# Designing a nanobody against a Sebaldella TetR regulator

The target is a TetR-family transcriptional regulator from Sebaldella.

Target sequence: MSSKDKIIKATLHLAAILGIKGTTTKKIAESAEVNETTIFKNFKCKDTLVHEALQAETDKIKDEIDCFFSGTIKTNKELIHKTSEFIMEIYDKYEDYMMVTIKEMGSKELESVKPNIQDYLTESVEKKLDSFLTPKMTHKDSEAISYIMNSVILFLAADKVKNNIYGHPKKDEVEIDYLADVLERLLIIDER

Starting nanobody sequence: QVQLQESGGGLVAAGGSLRLSCAASGNNYSFFVMGWYRQAPGKERELVASIVVIGLTAYADSVKGRFTISRDNAKNTVYLAMASLKPEDTAVYYCAASRGFFFFFFGFFYANYGYWGQGTQVTVSS

Predicted starting complex, target first:
């Protein structure tokens, strides 16, 4: 792992815990086991480092989303189950990044990072549903189904990330596989 | 390419009123949550008001009773009617929108907004 990669990882981890304003270059250097001079050689300043760290993870997540939806999902049933698993896996894999998106909601730092991953996921599901359109389904149906799927699954994924980082008491959980089964039945009803 | 365009800002005397509008273009869908943020000089950008697609609203305590958010889903437009304006309301006001992810927290519909306008200046003189 390069010094640049170590610095990026430390930046996201600290920002997930402390927020962006609480994350100093001194703390980043200590966490990444590098000198502050190494940070400034690679990134010039904290603001550039934070942006590059967020953008780099965003680009990785976007590539995984694109790869996932380029696969051979052929039915609404497959879409519901595979997307539910995929979202939970992405939130687990990129836990620190996802927590930063929660902590820094509405900030200019987060706005500057493109695309917004949550909206990009919603758009990707909607596009995939549009590829399944029949004479009985419209784009509005794909939009509504995408809203339902993503709002439920993304909320559960974000709640899990928040609980892991903050150590919240575990609540009664709906198992993701069972929830996907219920959502699948809703889509079959809409196909009538 | 979805764009959000604010309008209706300007200079107004304390106690006055303004109505901000934000028109969305380039989308063939309704945003699940739309809202207004503001950023005063030297301050962090803060959520002022939000509205979900079914019409439920939430407001910052500092604007309750003075500001009203509304939306017209057919026109892809959100509005902020601001009354009894104070010098403290001076800020750049930003329209924001999200397609689906949100949670309800401390009386707000929080979303990780993916769509933002360029902002419109509101200046309230004393």
């Amino acid at each position: 792992m390069s010094s640049k990669d170590k610095i990026i990882k430390a930046t996201l981890h600290l920002a997930a815990i402390l927020g962006i304003k609480g994350t100093t270059t001194k703390k980043i250097a200590e966490s990444a086991e590098v000198n502050e001079t190494t940070i400034f050689k690679n990134f010039k300043c904290k603001d550039t480092l934070v942006h590059e760290a967020l953008q780099a993870e965003t680009d990785k997540i976007k590539d995984e989303i694109d790869c996932f939806f380029s696969g051979t999902i052929k039915t609404n049933k497959e879409l519901i189950h595979k997307t539910s698993e995929f979202i939970m896996e992405i939130y687990d894999k990129y836990e620190d990044y996802m927590m930063v998106t929660i902590k820094e909601m509405g900030s200019k730092e987060l706005e500057s990072v493109k695309p917004n991953i949550q909206d990009y996921l919603t758009e990707s599901v909607e596009k995939k549903l549009d590829s399944f359109l029949t004479p009985k389904m419209t784009h509005k149906d794909s939009e509504a189904i995408s809203y339902i799927m993503n709002s439920v699954i993304l909320f559960l994924a974000a709640d899990k990330v928040k609980n892991n980082i903050y150590g919240h008491p575990k609540k009664d959980e709906v198992e993701i596989d069972y929830l996907a089964d219920v959502l699948e039945r809703l889509l079959i009803i809409d196909e009538r | 390419q979805v764009q959000l365009q604010e309008s209706g800002g300007g200079l107004v005397a304390a106690g006055g009123s303004l109505r901000l509008s934000c028109a969305a273009s380039g989308n063939n869908y309704s945003f699940f949550v739309m809202g207004w943020y503001r950023q005063a000089p030297g301050k962090e950008r803060e959520l002022v008001a939000s509205i979900v697609v079914i019409g439920l609203t939430a407001y910052a305590d500092s604007v309750k009773g003075r500001f009203t958010i509304s939306r017209d889903n057919a026109k892809n437009t959100v509005y902020l009617a601001m009354a009894s304006l104070k010098p403290e309301d001076t800020a750049v006001y930003y329209c924001a929108a999200s397609r689906g992810f949100f949670f309800f927290f401390f009386g707000f519909f929080y979303a990780n907004y993916g769509y933002w306008g360029q902002g419109t200046q509101v200046t309230v003189s004393s």

Every structure and binding outcome here is a computational prediction, not a measurement.

## Step 1

Problem: Is a gain, a loss or no change predicted from giving the binder lysine in place of Ser30 (CDR1), asparagine in place of Phe101 and glutamine in place of Asn112 (both CDR3)?

Solution: A loss. In the starting design, the Ser30 backbone hydrogen-bonds to target Glu143 and Tyr147, Phe101 rests on target Phe155, and Asn112 bonds to target Asn116 and Gln118. The variant cannot be placed reliably, and no single replacement can be blamed.

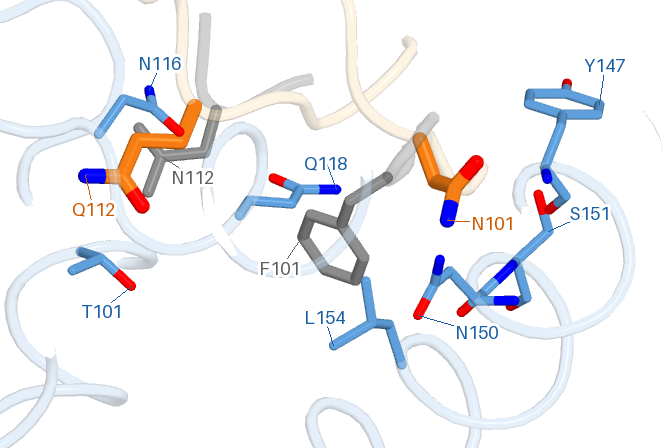
Glutamine in place of Asn112 and asparagine in place of Phe101 near target Asn116, Gln118 and Tyr147, with old side chains gray, new ones orange and target residues blue. Only one of the repeated predictions is pictured each time, with dashes for its possible hydrogen bonds; a bond that most other predictions lack is treated as absent in the text.

## Step 2

Problem: What is the predicted impact on binding strength of leucine in place of Arg99 and glutamine in place of Tyr113, in the binder's CDR3?

Solution: Predicted strength falls sharply. Arg99 forms salt bridges with target Glu123 and Glu126, while Tyr113 only grazes target Asn116. The new contacts are uncertain, but greasy leucine probably suits this acidic patch poorly.

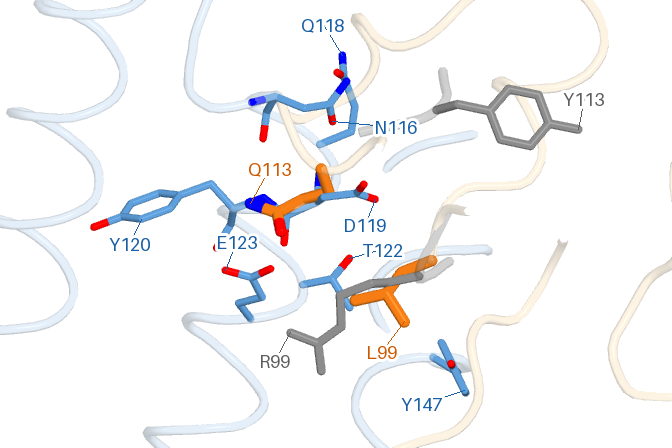
Leucine in place of Arg99 and glutamine in place of Tyr113, overlaid on the earlier pose near target Asn116, Asp119 and Glu123.

## Step 3

Problem: Does proline in place of the binder's Phe31, in CDR1, favour or disfavour predicted binding?

Solution: It disfavours it. Phe31 merely brushes target Tyr147, and the variant has no dependable placement, so contacts explain little. Proline may distort the loop by restricting its backbone.

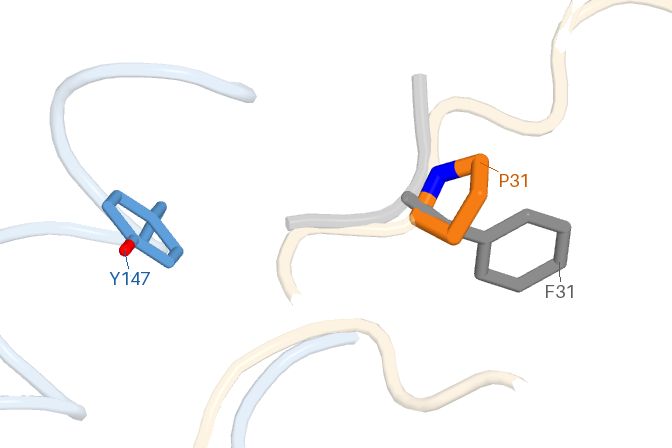
Proline in place of Phe31, beside target Tyr147.

## Step 4

Problem: Should we expect gain, loss or no change from glycine in place of Asn28, valine in place of Ser30 and glutamate in place of Phe101, in the binder's CDR1 and CDR3?

Solution: A large predicted loss. Asn28 only skims target His139, whereas Ser30 and Phe101 make firmer contacts. No trustworthy complex emerges. A charge near target Phe155 could be costly, though the glutamate is not tested alone.

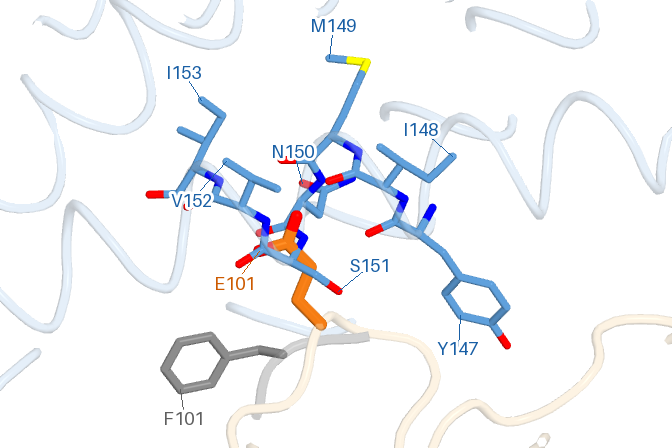
Glutamate in place of Phe101, overlaid on the earlier pose near target Tyr147, Asn150 and Ser151.

## Step 5

Problem: How does asparagine in place of Val33, in CDR1, affect this binder's predicted binding strength?

Solution: It increases, and the variant becomes the current lead. Val33 has no consistent partner, but the asparagine amide hydrogen-bonds to target Tyr147, a likely source of the gain. Binder Val53 also settles against that tyrosine, and binder Asn112 against target Met105.

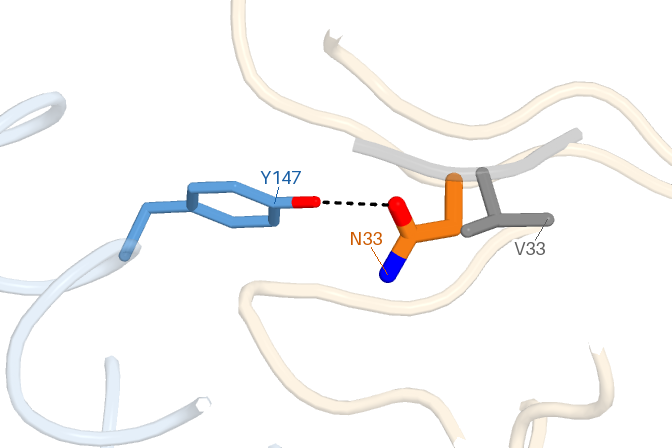
Asparagine in place of Val33, beside target Tyr147.

## Step 6

Problem: Is modelled binding favoured or disfavoured by arginine in place of Asn28, glutamine in place of Tyr29 and glycine in place of Phe101, in the binder's CDR1 and CDR3?

Solution: Favoured, and all three are carried forward. Before the change, Asn28 lies against target His139 and Phe101 against target Gln118 and Leu154, while Tyr29 grazes target Glu143. The new residues make only light contacts.

However, the backbones of binder Ser30 and Phe102 gain hydrogen bonds to target Glu143 and Ser151 respectively, and binder Phe103 meets target Leu154. Glycine may let its neighbours fit closer, although its share of the credit is unknown.

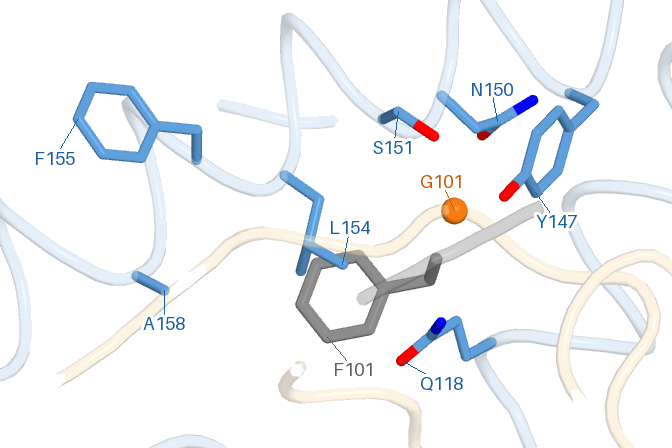
Glycine in place of Phe101, near target Gln118, Ser151 and Leu154.

## Step 7

Problem: Is the prediction gain, loss or no change for histidine in place of both Phe102 and Gly114, in the binder's CDR3?

Solution: A large loss. Phe102 leans on target Tyr147, and the Gly114 backbone bonds to target Asp119. The variant's position is unresolved. Histidine may pack less well than phenylalanine, or crowd the space where glycine fits.

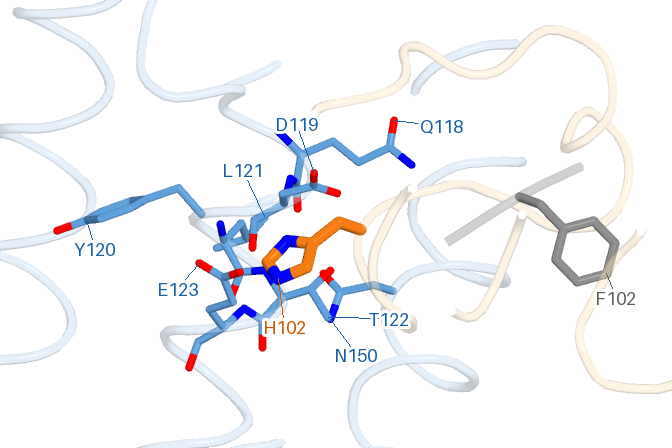
Histidine in place of Phe102, overlaid on the earlier pose with target Gln118, Thr122 and Asn150.

## Step 8

Problem: What happens to computed binding strength with phenylalanine in place of the binder's Asn33 (CDR1) and leucine in place of its Val53 (CDR2)?

Solution: It drops steeply. Asn33 bonds to target Tyr147, which Val53 touches lightly. No reliable arrangement is found, but phenylalanine cannot supply the amide's hydrogen bond, and both larger side chains may crowd the tyrosine.

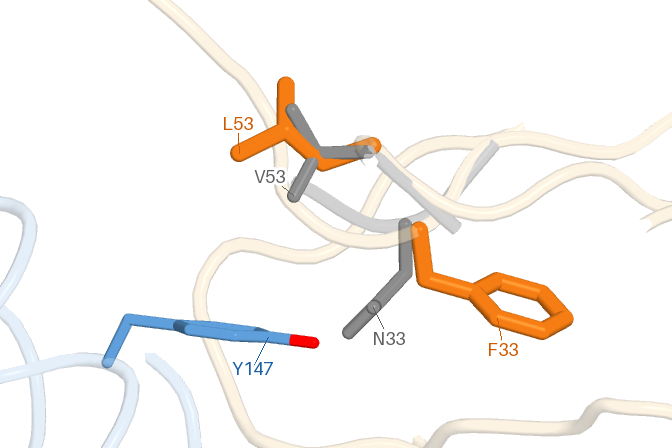
Phenylalanine in place of Asn33 and leucine in place of Val53, beside target Tyr147.

## Step 9

Problem: Do serine in place of Arg99 and leucine in place of Phe104, in the binder's CDR3, favour or disfavour predicted binding?

Solution: They favour it, and both join the current lead. Position 99 gives up salt bridges to target Glu123, Glu126 and Glu143, keeps its backbone bond to target Asp119, and adds hydroxyl bonds to Asp119 and Glu123.

Binder Arg28 now pairs with target Glu126 and binder Phe32 reaches target Ala144, though binder Ser30 loses its backbone bond. Neither residue at 104 contacts the target steadily, so serine is the likelier contributor, but it is not tested alone.

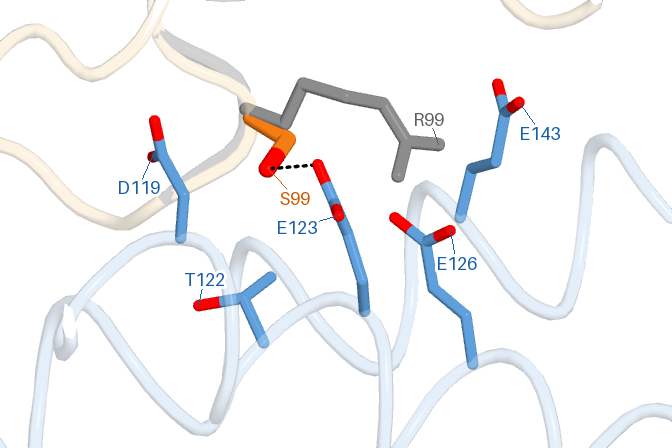
Serine in place of Arg99, near target Asp119, Glu123 and Glu126.

## Step 10

Problem: Gain, loss or no change in predicted binding from asparagine in place of the binder's Phe32 (CDR1) and histidine in place of its Ser99?

Solution: Loss. Phe32 covers target Glu143, Ala144 and Tyr147, while asparagine reaches only Tyr147. Histidine lacks serine's side-chain bonds, and binder Tyr115 stops pressing on target Asp119. Either replacement could be responsible.

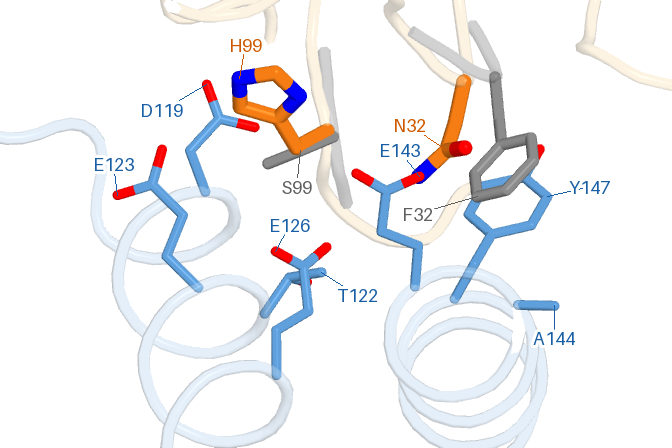
Histidine in place of Ser99 and asparagine in place of Phe32, near target Asp119, Glu123 and Tyr147.

## Step 11

Problem: Can you identify the impact of lysine in place of Arg28, in CDR1, on this binder's modelled binding strength?

Solution: It decreases. Lysine keeps the salt bridge to target Glu126 and adds another to target Glu143, so the contacts do not explain the result.

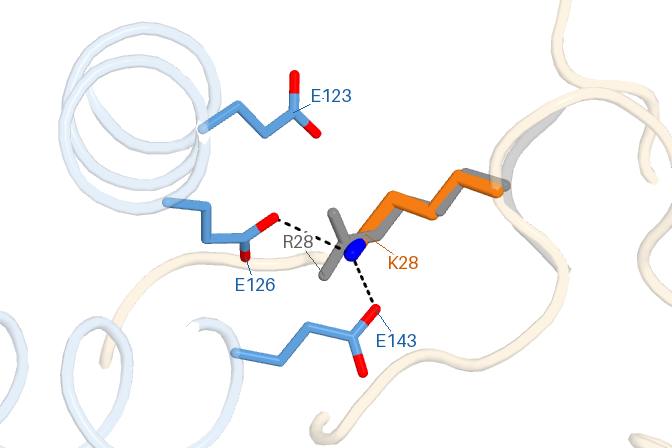
Lysine in place of Arg28, near target Glu123, Glu126 and Glu143.

## Step 12

Problem: Is phenylalanine in place of the binder's Val53, in CDR2, expected to favour binding or disfavour it?

Solution: To disfavour it strongly. Valine sits against target Tyr147, and the variant finds no convincing fit. The space probably cannot take another aromatic ring.

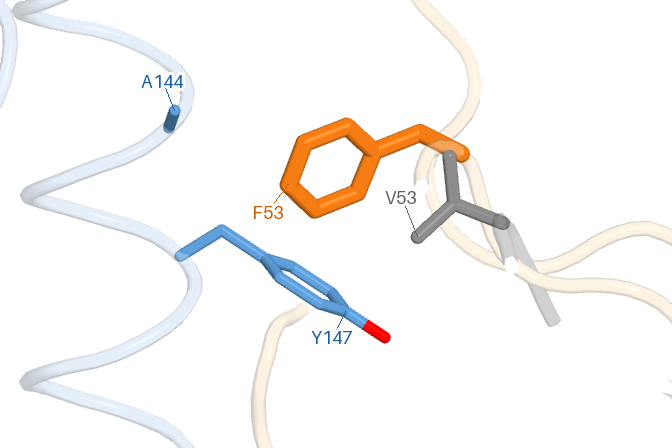
Phenylalanine in place of Val53, near target Ala144 and Tyr147.

## Step 13

Problem: Is gain, loss or no change predicted for leucine in place of Ser99, asparagine in place of Gly101 and tryptophan in place of Tyr110, all in the binder's CDR3?

Solution: A large loss. Leucine lies against target Asp119 and Glu123 without serine's side-chain bonds. Asn101 meets target Gln118, while binder Phe102 loses target Tyr147 and Ser151, and binder Tyr94 loses target Lys108. Tryptophan keeps tyrosine's contact with target Met105, so suspicion falls more on the other two replacements.

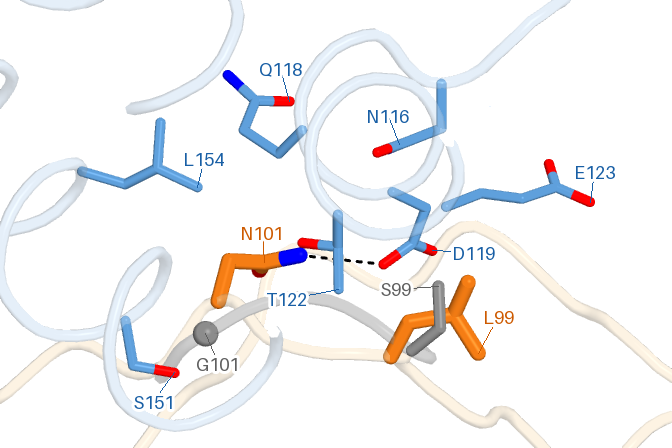
Leucine in place of Ser99 and asparagine in place of Gly101, near target Gln118, Asp119 and Glu123.

## Step 14

Problem: What impact does phenylalanine in place of Tyr113, in CDR3, have on this binder's predicted binding strength?

Solution: It is essentially unaffected, and the current lead stays. Either ring only skims target Asn116 and Asp119, so the hydroxyl seems dispensable. Binder Val53 loses its packing against target Tyr147 at no evident cost.

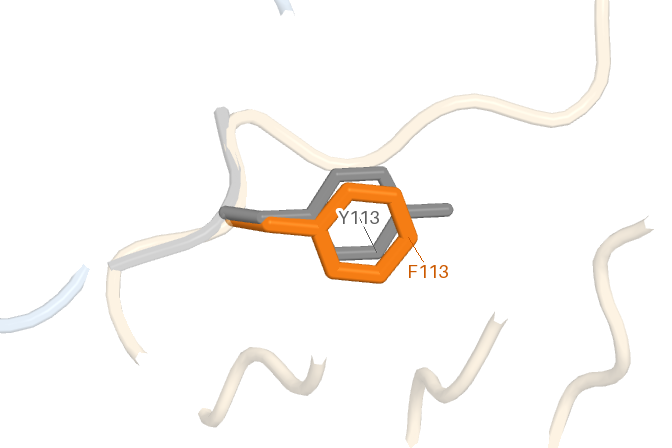
Phenylalanine in place of Tyr113, with no target residue close enough to draw.

## Step 15

Problem: Do proline in place of the binder's Val53 and phenylalanine in place of its Tyr113 favour or disfavour computed binding?

Solution: Neither, it seems, and neither is kept. Proline rests on target Tyr147 as valine does, suggesting that compact side chains fit here. Position 113 remains peripheral, and added CDR1 contacts with target Glu143 bring no net benefit.

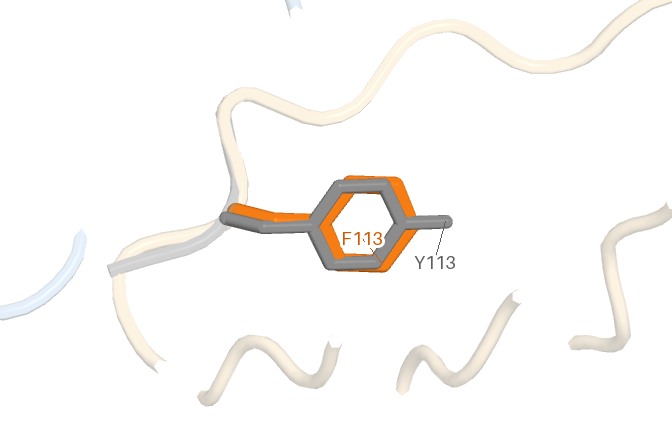
Phenylalanine in place of Tyr113, with no target residue within drawing range.

## Step 16

Problem: Gain, loss or no change in modelled binding from glycine in place of the binder's Ile54, in CDR2?

Solution: No appreciable change, so the current lead stands. Neither residue consistently reaches the target, which probably explains the tolerance.

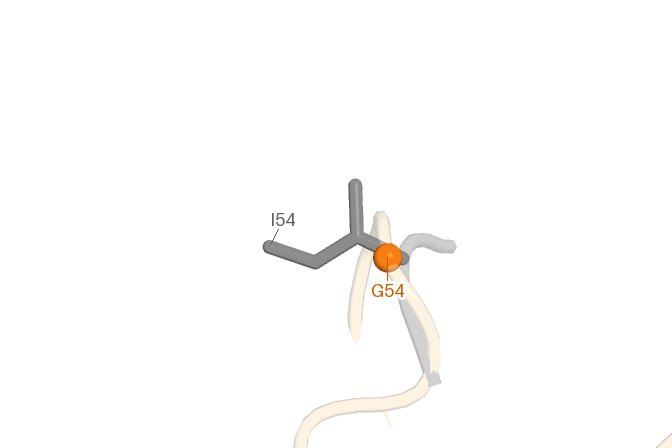
Glycine in place of Ile54, with no target residue near enough to show.

## Step 17

Problem: How does methionine in place of Tyr115, in CDR3, affect this binder's expected binding strength?

Solution: It decreases. Tyrosine lies against target Asp119 and hydrogen-bonds to target Glu123, whereas methionine only brushes Asp119. Other contacts shift too, with gains at target Glu143 and losses at Lys108, Glu123 and Tyr147. Both ring and hydroxyl plausibly matter.

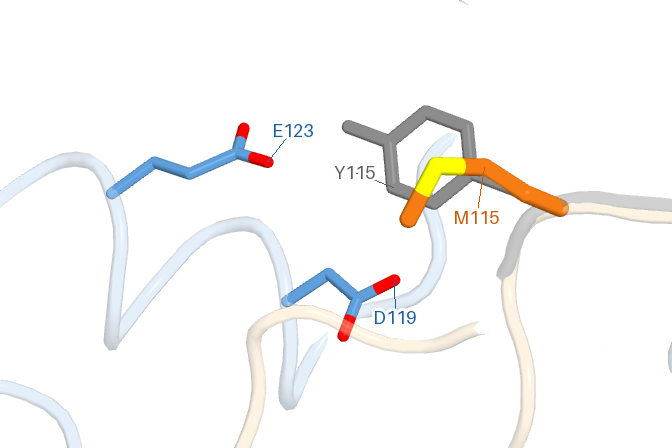
Methionine in place of Tyr115, near target Asp119 and Glu123.

## Step 18

Problem: Is predicted binding favoured or disfavoured by tryptophan in place of Arg28, glutamine in place of Ser98 and tyrosine in place of Gly114, in the binder's CDR1 and CDR3?

Solution: Strongly disfavoured. Arg28 pairs with target Glu126, while Ser98 and the Gly114 backbone bond to target Asp119. The variant cannot be positioned with confidence. Lost charge and crowding around Asp119 are both possible causes.

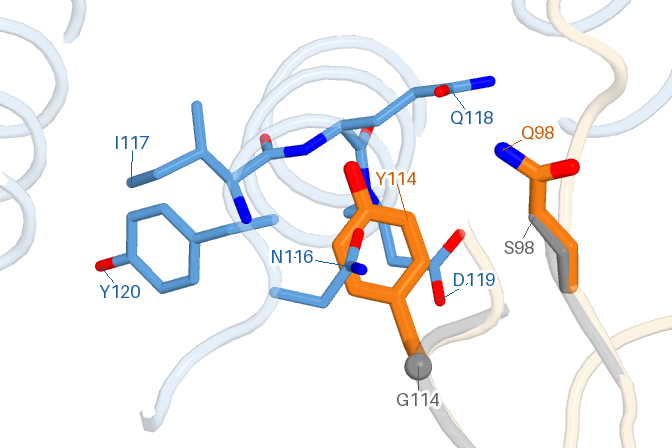
Tyrosine in place of Gly114 and glutamine in place of Ser98, overlaid on the earlier pose near target Asn116 and Asp119.

## What the predictions favour

The best design comes from step 9 and is predicted to bind far better than the start. It carries Arg28, Gln29, Asn33, Ser99, Gly101 and Leu104.

Final sequence: QVQLQESGGGLVAAGGSLRLSCAASGNRQSFFNMGWYRQAPGKERELVASIVVIGLTAYADSVKGRFTISRDNAKNTVYLAMASLKPEDTAVYYCAASSGGFFLFFGFFYANYGYWGQGTQVTVSS

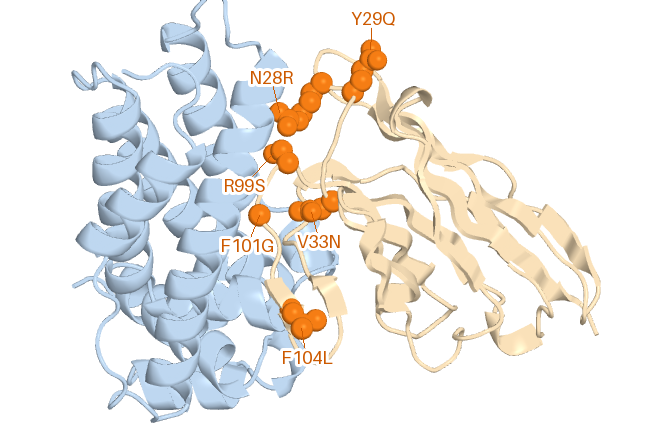
The final complex, with the target pale blue, the binder pale orange and side chains that differ from the start as orange spheres.

At the target's acidic Asp119, Glu123 and Glu126, the predictions favour a binder with hydroxyls from Ser98, Ser99 and Tyr115, glycine at 114, and arginine over lysine at 28. Around target Tyr147, they favour a hydrogen-bonding Asn33, aromatic rings at 32 and 102, and a compact residue at 53. Glycine at 101 appears to help the neighbouring backbone reach target Ser151. Several of these preferences rest on combined replacements.

Binder Phe103, Tyr110 and Asn112 gather around target Met105, and binder Phe105 meets target Ile102 and Lys162. The binder's framework residues Tyr37, Gln39, Arg45, Tyr94 and Trp116 engage the target between Gly106 and Glu111, though no step varies them.

Binder positions 54 and 113 tolerate the single replacements tried. The predictions argue against proline at 31, phenylalanine at 53 and methionine at 115 and, less directly, against leucine at 99 and added bulk at 33, 98, 101 or 114.